Researcher: The target is a phage tail protein from Paracoccaceae.

Target sequence: MKFVLVQSPTVWWPVTVRVPDDATPGKMSEQKLKVQFVIRDRDQTLDRQEEYAALETERERLAFEEDDMVSIIRGWDGVVDGNGNPVPFSEEMLRAAWKKAWFRLGVNLALQEILLGKEAQTGN

Starting nanobody, numbered sequentially: DVQLVESGGGLVQPGGSLRLSCAYSGSVSNIYAVDWYRQAPGKERELVAGISRLILYNADSTNYADSVKGRFTISRDSAKNTVYLQMNSLKPEDTAVYYCNAIYVEDGSIYDYWGQGTQVTVSS

A model of the two together, with the target as the first chain:
């Protein structure tokens, strides 16, 4: 297979979210979804790192991270509401999900896998 | 497997300082987050401080329980695979067993490892 050069490649990646199990207090359950991420090139990556490093307050850094996630997440699959109905991807729904610590953890773990060149699969 | 070893606990007078270490080892070097928890006798285990990787920004994010803000500082030395909890201005209510907890994702599975704990006693 030849290398395909594209300006802003995307990848669908599995994301695992650990959520407190409401049926078993003290236990965590895994919820799985797929998220579509834009993959930055080296210059884009360095630019975002420099911008982040220049921020002076924690409030600025948290806001920057949320906005940056909105810029690189282009879709999701496997997200449902409390009634089990699909939640279509949108910026509004992404920002709502980003308010949850367990969603942020799951997304950041997936990004670590992608950026370190690890394969997404094996074991459950 | 990942192994966690806490150290640095002991007996200290009120107002004193201790530095706890959480060294992790094994076949995995990609720890996403390390949290310190504590559990006093008869109490539930509570989060004290956490440190997580922000790989997109080549940075760490820290958080603290309100009861320890300004007194405790969490830090990470990636070259030594160790997370530190610097505890200053210790109070009798900080007396507890302190546990480190490490989170990483490998091949689509989330791993959550706990150390055995280290006793901190603040007593005059």
């Amino acid at each position: 297979m030849k290398f395909v050069l594209v300006q802003s490649p995307t990848v669908w990646w599995p994301v695992t979210v650990r959520v407190p199990d409401d049926a078993t207090p003290g236990k965590m359950s895994e919820q799985k979804l797929k998220v579509q991420f834009v993959i930055r090139d080296r210059d884009q990556t360095l630019d975002r790192q420099e911008e982040y490093a220049a921020l002076e307050t924690e409030r600025e850094r948290l806001a920057f991270e949320e906005d940056d996630m909105v810029s690189i997440i282009r879709g999701w699959d496997g997200v449902v509401d409390g009634n089990g109905n699909p939640v279509p991807f949108s910026e509004e729904m992404l920002r709502a999900a980003w308010k949850k610590a367990w969603f942020r953890l799951g997304v950041n773990l997936a990004l670590q896998e992608i950026l370190l060149g690890k394969e997404a699969q094996t074991g459950n | 497997d990942v192994q966690l070893v806490e150290s640095g606990g002991g007996l200290v007078q009120p107002g004193g300082s201790l530095r706890l270490s959480c060294a992790y080892s094994g076949s995995v070097s990609n720890i996403y987050a390390v949290d310190w928890y504590r559990q006093a006798p008869g109490k539930e285990r509570e989060l004290v401080a956490g440190i997580s990787r922000l790989i997109l920004y080549n940075a760490d994010s820290t958080n603290y329980a309100d009861s320890v803000k300004g007194r405790f500082t969490i830090s990470r030395d990636s070259a030594k695979n160790t997370v530190y909890l610097q505890m200053n201005s210790l109070k009798p209510e900080d007396t507890a067993v302190y546990y480190c907890n490490a989170i990483y994702v490998e091949d689509g599975s989330i791993y959550d490892y706990w150390g055995q704990g280290t006793q901190v006693t603040v007593s005059s």

Modeller: All structures and binding outcomes here are computed, not measured.

Researcher: The first variant changes the binder's isoleucine 55 to tyrosine and asparagine 58 to tyrosine, in CDR2. Ile55 rests against the target's Gln112, Leu115 and Leu116, while Asn58 grazes its Gln49. Is this predicted to improve on the starting design?

Modeller: No, it is a large step backward, so the start remains the incumbent. No reliable bound arrangement emerges. Tyrosine may be too bulky at 55, but either replacement could be responsible.

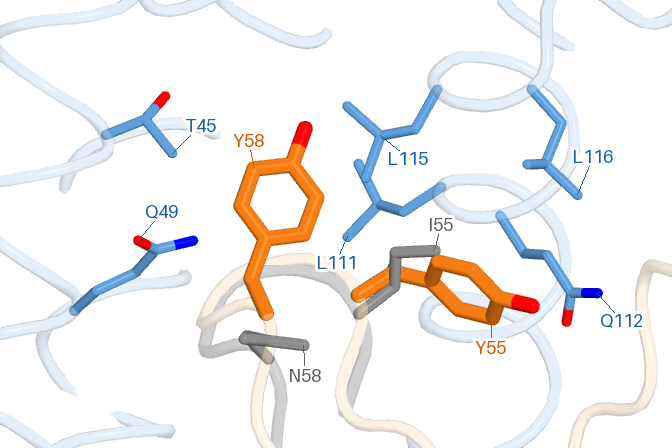
Isoleucine 55 to tyrosine and asparagine 58 to tyrosine, with old side chains gray, new ones orange, and target residues including Gln49, Gln112 and Leu115 blue. The close-ups each come from a single predicted structure, whose polar contacts are dashed; only those that persist from model to model count as bonds in the text.

Researcher: Would tyrosine 32 to phenylalanine with serine 109 to lysine tighten or loosen the modelled grip? Tyr32, in CDR1, lies against the target's helical Leu105, Asn108 and Leu109. Ser109, in CDR3, has no steady partner.

Modeller: Loosen it, as predicted. Phe32 keeps those contacts and adds target Gln112, while Lys109 stays free. The missing tyrosine hydroxyl might matter, but the contacts don't explain the loss.

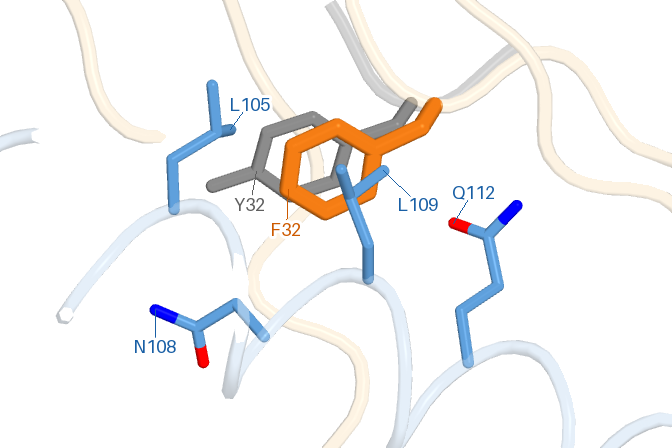
Tyrosine 32 to phenylalanine, beside target Leu105, Asn108, Leu109 and Gln112.

Researcher: Should leucine 54 to tyrosine with isoleucine 110 to valine be avoided? Leu54 leans on target Tyr52, and Ile110 on the target's strand residues Thr16 and Arg18.

Modeller: Yes, predicted binding drops sharply, and the binder cannot be placed with confidence. A ring at 54 may crowd the site, or the shorter valine may cover the strand poorly.

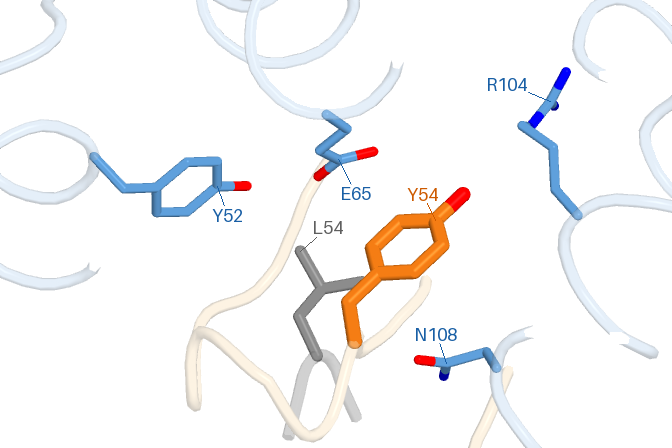
Leucine 54 to tyrosine, near target Tyr52, Glu65, Arg104 and Asn108.

Researcher: Explain what isoleucine 55 to arginine with tyrosine 57 to proline does. Ile55 meets target Gln112, Leu115 and Leu116. Tyr57 nestles among target Tyr52, Phe64, Glu65 and Asp68, hydrogen-bonding to the last.

Modeller: It severely impairs predicted binding, leaving no dependable pose. A charge beside leucines, a lost aromatic ring and proline's constraint on the backbone could all contribute.

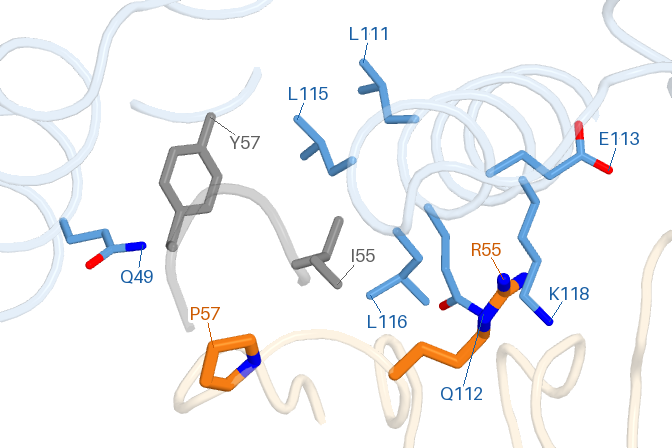
Tyrosine 57 to proline and isoleucine 55 to arginine, overlaid on the earlier pose, with target Gln49, Gln112, Leu115 and Leu116.

Researcher: Is leucine 54 to valine with aspartate 107 to proline a predicted improvement? Leu54 contacts target Tyr52, and Asp107 just brushes target Gln121.

Modeller: No, a major step backward, with no convincing placement. Valine may fall short of Tyr52, or proline may distort CDR3.

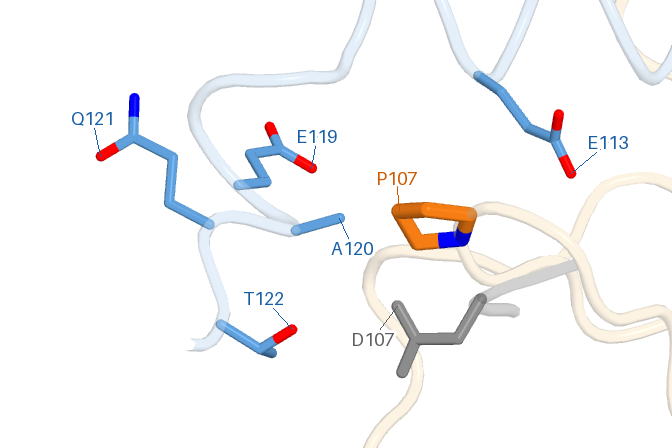
Aspartate 107 to proline, near target Glu113, Glu119 and Gln121.

Researcher: Would aspartate 107 to histidine alone, at that same faint contact with target Gln121, tighten or loosen the predicted grip?

Modeller: Neither, likely, so the incumbent stays. His107 gains a backbone hydrogen bond with target Glu113, which apparently brings little net benefit.

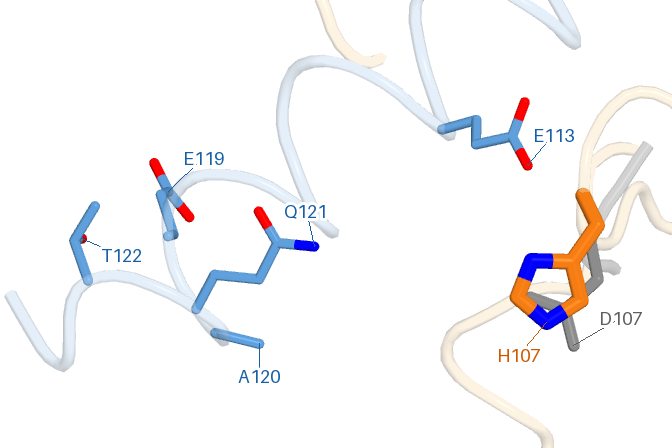
Aspartate 107 to histidine, near target Glu113, Glu119 and Gln121.

Researcher: Should tyrosine 104 to leucine with aspartate 112 to leucine be avoided? The binder's Tyr104 has no lasting target contact, while its Asp112 forms a salt bridge with target Arg18.

Modeller: Yes, computed binding drops. Leu104 stays out of contact, and Leu112 scarcely reaches Arg18. Losing the charge pair is the likeliest cause, though this variant doesn't isolate it.

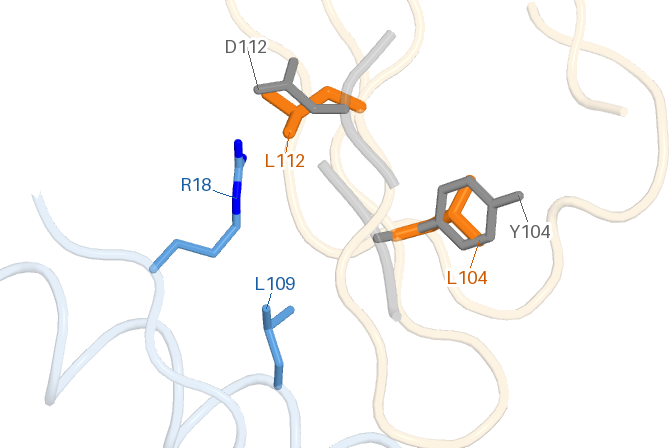
Aspartate 112 to leucine and tyrosine 104 to leucine, with target Arg18 and Leu109.

Researcher: Explain the effect of valine 105 to glutamate with glycine 108 to tyrosine. Val105 sits against target Leu109 and Glu113, and Gly108 skims target Thr16, Lys32 and Glu113.

Modeller: It impairs modelled binding. The pose shifts, and both new residues meet target Lys118, Glu105 through a salt bridge. Binder Tyr32 and Arg53 gain contacts, but Tyr32 leaves target Leu105 and Asn108, and binder Ile110 leaves target Thr16. Repulsion from Glu113 or the ring's bulk may displace the loop.

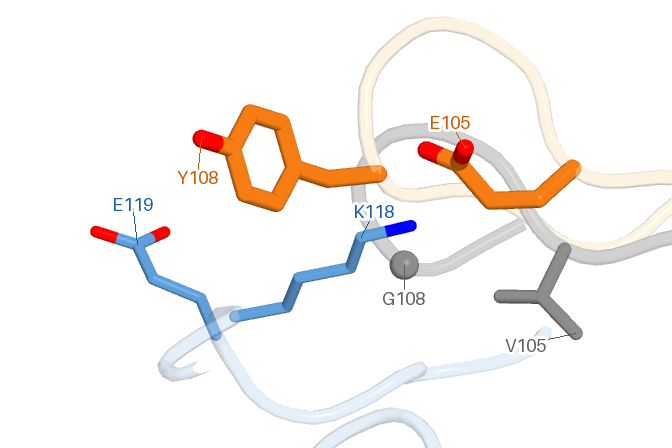
Glycine 108 to tyrosine and valine 105 to glutamate, with the old binder overlaid on the new pose, near target Lys118 and Glu119.

Researcher: Is glycine 108 to valine by itself, in place of those glancing contacts, expected to beat the incumbent?

Modeller: No, it is a step backward. Val108 touches target Pro14 and Glu113, with a backbone hydrogen bond to the latter, but binder Val105 loses Glu113. A branched, nonpolar side chain may fit this stretch of loop awkwardly.

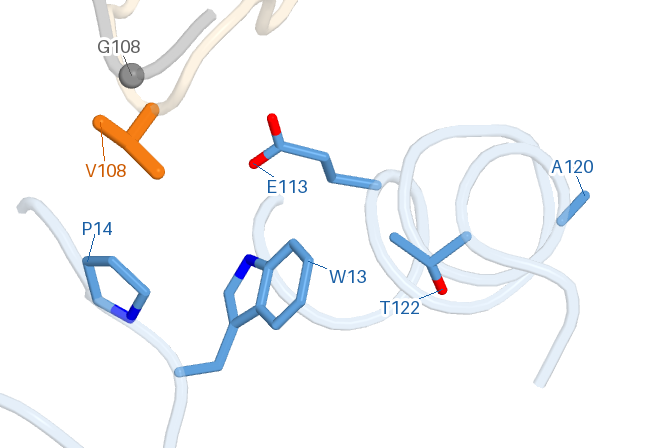
Glycine 108 to valine, beside target Trp13, Pro14 and Glu113.

Researcher: Would tyrosine 104 to phenylalanine tighten or loosen the computed grip? Tyr104 has no stable partner on the target.

Modeller: Probably neither, and the incumbent stands. Phe104 has no partner either, suggesting the hydroxyl matters little here.

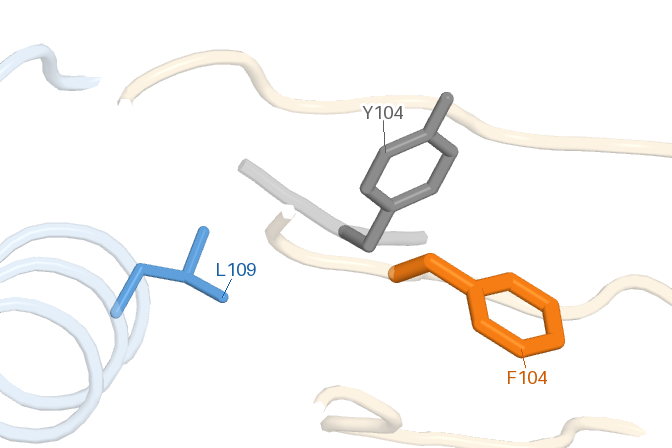
Tyrosine 104 to phenylalanine, with target Leu109.

Researcher: Should leucine 56 to arginine be avoided? Leu56, in CDR2, lies against target Leu111 and Leu115.

Modeller: No, it boosts predicted binding, and this variant becomes the incumbent. On the target, Arg56 keeps Leu111, trades Leu115 for Met69, forms a salt bridge with Glu65 and hydrogen-bonds to Asn108. Binder Tyr32 also gains a hydrogen bond to Asn108 and contact with target Gln112. Arginine's long stem probably preserves nonpolar packing while its charged tip reaches partners leucine cannot use.

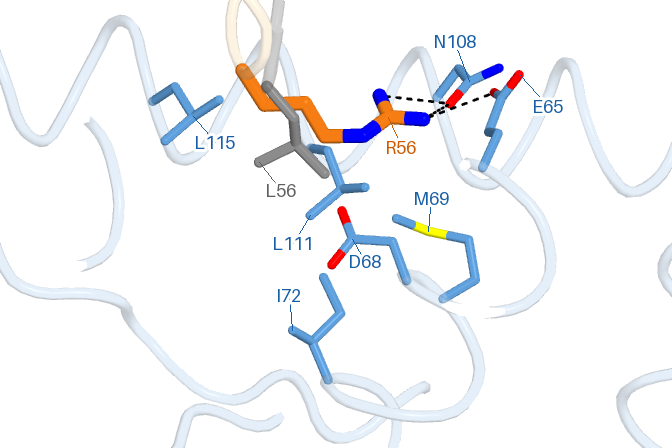
Leucine 56 to arginine, among target Glu65, Met69, Asn108, Leu111 and Leu115.

Researcher: Explain what valine 105 to histidine with isoleucine 110 to histidine does. In the incumbent, Val105 meets target Leu109 and Glu113, and Ile110 covers target Thr16, Arg18 and Leu109.

Modeller: It impairs expected binding. Both histidines keep those partners, and His105 adds target Lys118 and a hydrogen bond to target Gln112. Despite further gains, backbone hydrogen bonds vanish from binder Asn30 to Gln112 and from binder Gly108 to Thr16. The rings may nudge the loops out of position.

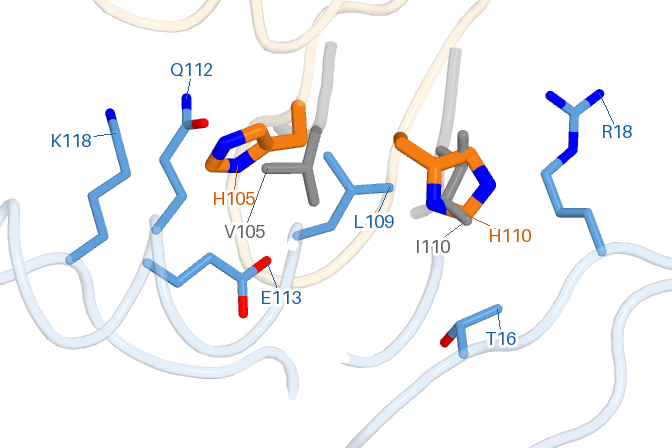
Isoleucine 110 to histidine and valine 105 to histidine, with target Thr16, Arg18, Leu109 and Gln112.

Researcher: Is arginine 53 to lysine with leucine 54 to isoleucine predicted to be an improvement? Arg53 grazes target Gln112, and Leu54 rests on target Tyr52.

Modeller: No, a step backward. Lys53 remains marginal, and Ile54 hardly reaches Tyr52. Leucine's shape may matter, although every replacement tried at 54 comes with another change.

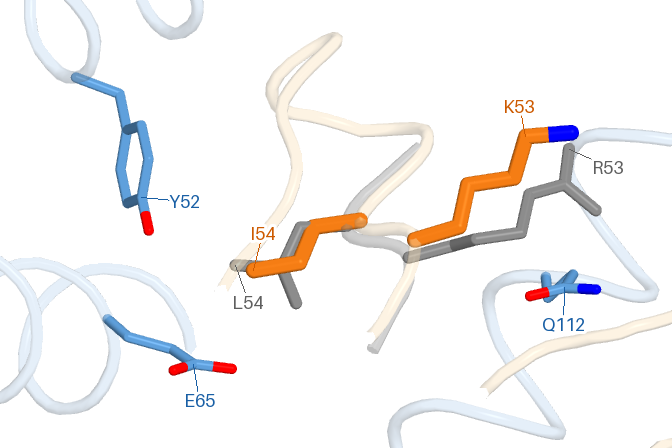
Leucine 54 to isoleucine and arginine 53 to lysine, near target Tyr52, Glu65 and Gln112.

Researcher: Would serine 109 to asparagine tighten or loosen the modelled hold? Ser109 now brushes target Glu30.

Modeller: Neither, likely, so serine stays. Asn109 brushes target Lys32 instead, apparently swapping one minor contact for another.

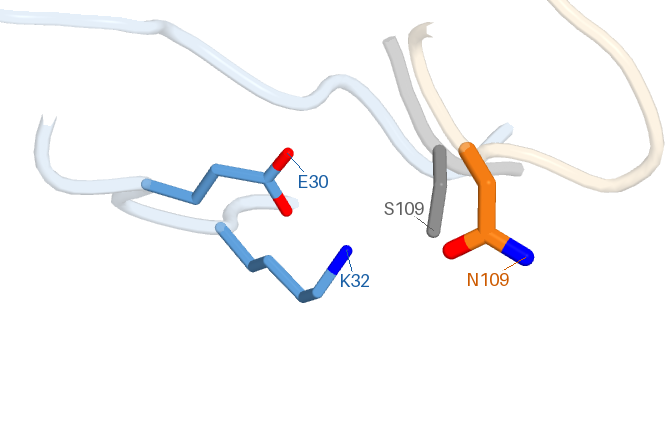
Serine 109 to asparagine, near target Glu30 and Lys32.

Researcher: Should isoleucine 31 to tyrosine with isoleucine 110 to tryptophan be avoided? Ile31 skims target Gln112, while Ile110 covers target Thr16, Arg18 and Leu109.

Modeller: Yes, predicted binding falls steeply. Tyr31 stays peripheral. Trp110 trades Thr16 for target Leu105 and makes a backbone hydrogen bond with Arg18. The backbone bond to Gln112 passes from binder Asn30 to Ser29, while binder Tyr32 and Val105 lose target Gln112 and Glu113, respectively. Tryptophan's bulk may unseat the neighbouring contacts, though Tyr31 could share the blame.

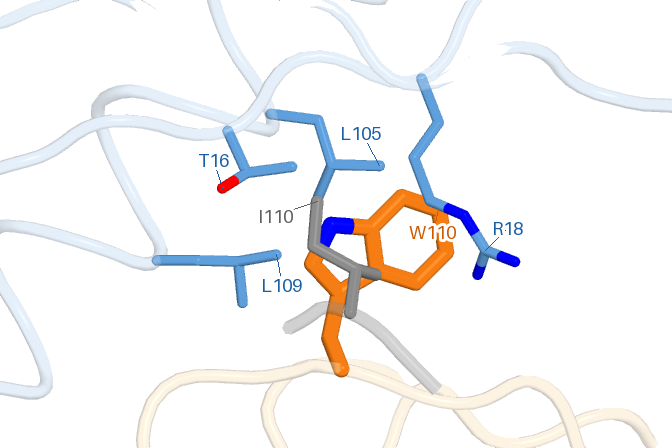
Isoleucine 110 to tryptophan, with target Thr16, Arg18, Leu105 and Leu109.

Researcher: Explain the effect of asparagine 30 to serine with glycine 108 to histidine. Both old residues make backbone hydrogen bonds, Asn30 with target Gln112 and Gly108 with target Thr16.

Modeller: It enhances predicted binding, and both replacements join the incumbent. Those bonds survive, while His108 settles against target Trp13 and Pro14 and adds backbone and side-chain hydrogen bonds with target Glu113. A compact ring that donates a hydrogen bond may suit this spot better than valine or tyrosine, but Ser30's share cannot be separated.

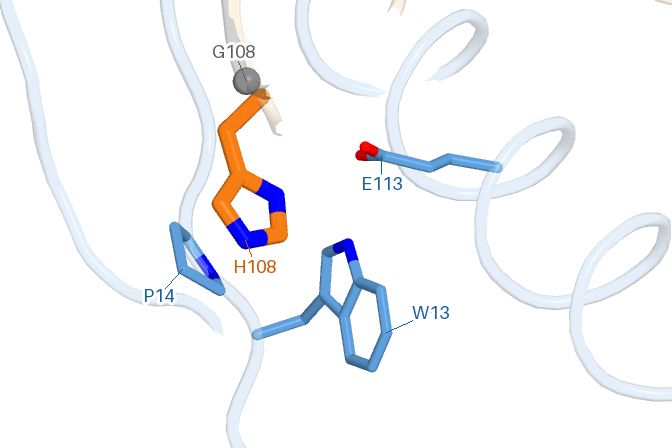
Glycine 108 to histidine, beside target Trp13, Pro14 and Glu113.

Researcher: Is valine 105 to serine with serine 109 to lysine expected to improve on the incumbent? Val105 touches target Leu109 and Glu113, and Ser109 has no persistent contact.

Modeller: Yes, it is an improvement, and both are kept. Ser105 retains both partners and hydrogen-bonds to Glu113, which also gains a backbone bond with binder Glu106 and a faint touch from Lys109. A small hydroxyl side chain plausibly suits this acidic spot, and lysine's charge may help, but neither is tested alone.

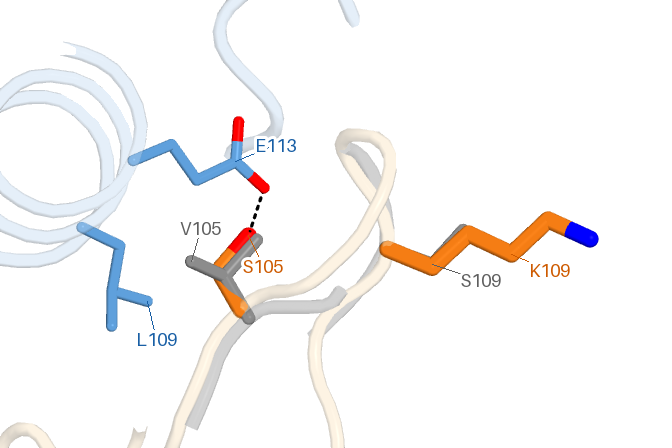
Valine 105 to serine and serine 109 to lysine, with target Leu109 and Glu113.

Researcher: Which design is best overall?

Modeller: This incumbent, which carries asparagine 30 to serine, leucine 56 to arginine, valine 105 to serine, glycine 108 to histidine and serine 109 to lysine. It is predicted to bind far better than the start, with a confidently modelled interface.

Its sequence: DVQLVESGGGLVQPGGSLRLSCAYSGSVSSIYAVDWYRQAPGKERELVAGISRLIRYNADSTNYADSVKGRFTISRDSAKNTVYLQMNSLKPEDTAVYYCNAIYSEDHKIYDYWGQGTQVTVSS

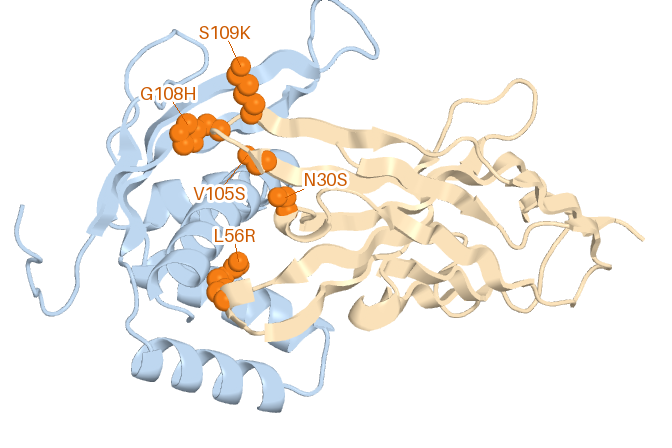
The whole final complex, with the target pale blue, the binder pale orange and side chains that differ from the start as orange spheres.

Researcher: What does this target want from a binder?

Modeller: The predictions favor nonpolar packing combined with well-placed polar groups. Against the target's helices, that means tyrosine at binder position 32 for Leu105, Asn108 and Leu109, isoleucine at 55 for Leu115 and Leu116, arginine at 56 for Glu65 and Asn108, and tyrosine at 57 for Tyr52, Phe64 and Asp68. Only the arginine's benefit is shown in isolation.

In CDR3, they favor small, polar Ser105 and the hydrogen-bonding ring of His108 around target Glu113, with medium-sized, nonpolar Ile110 and acidic Asp112 at target Arg18. Binder positions 104, 107 and 109 tolerate some change.

They disfavor valine at binder position 108. On the weaker evidence of paired replacements, they also discourage proline at 57 or 107, rings at 110, glutamate or histidine at 105, and replacing Tyr32, Leu54, Ile55 or Asp112. Several variants gain contacts yet fare worse, so weigh each new contact against those it displaces.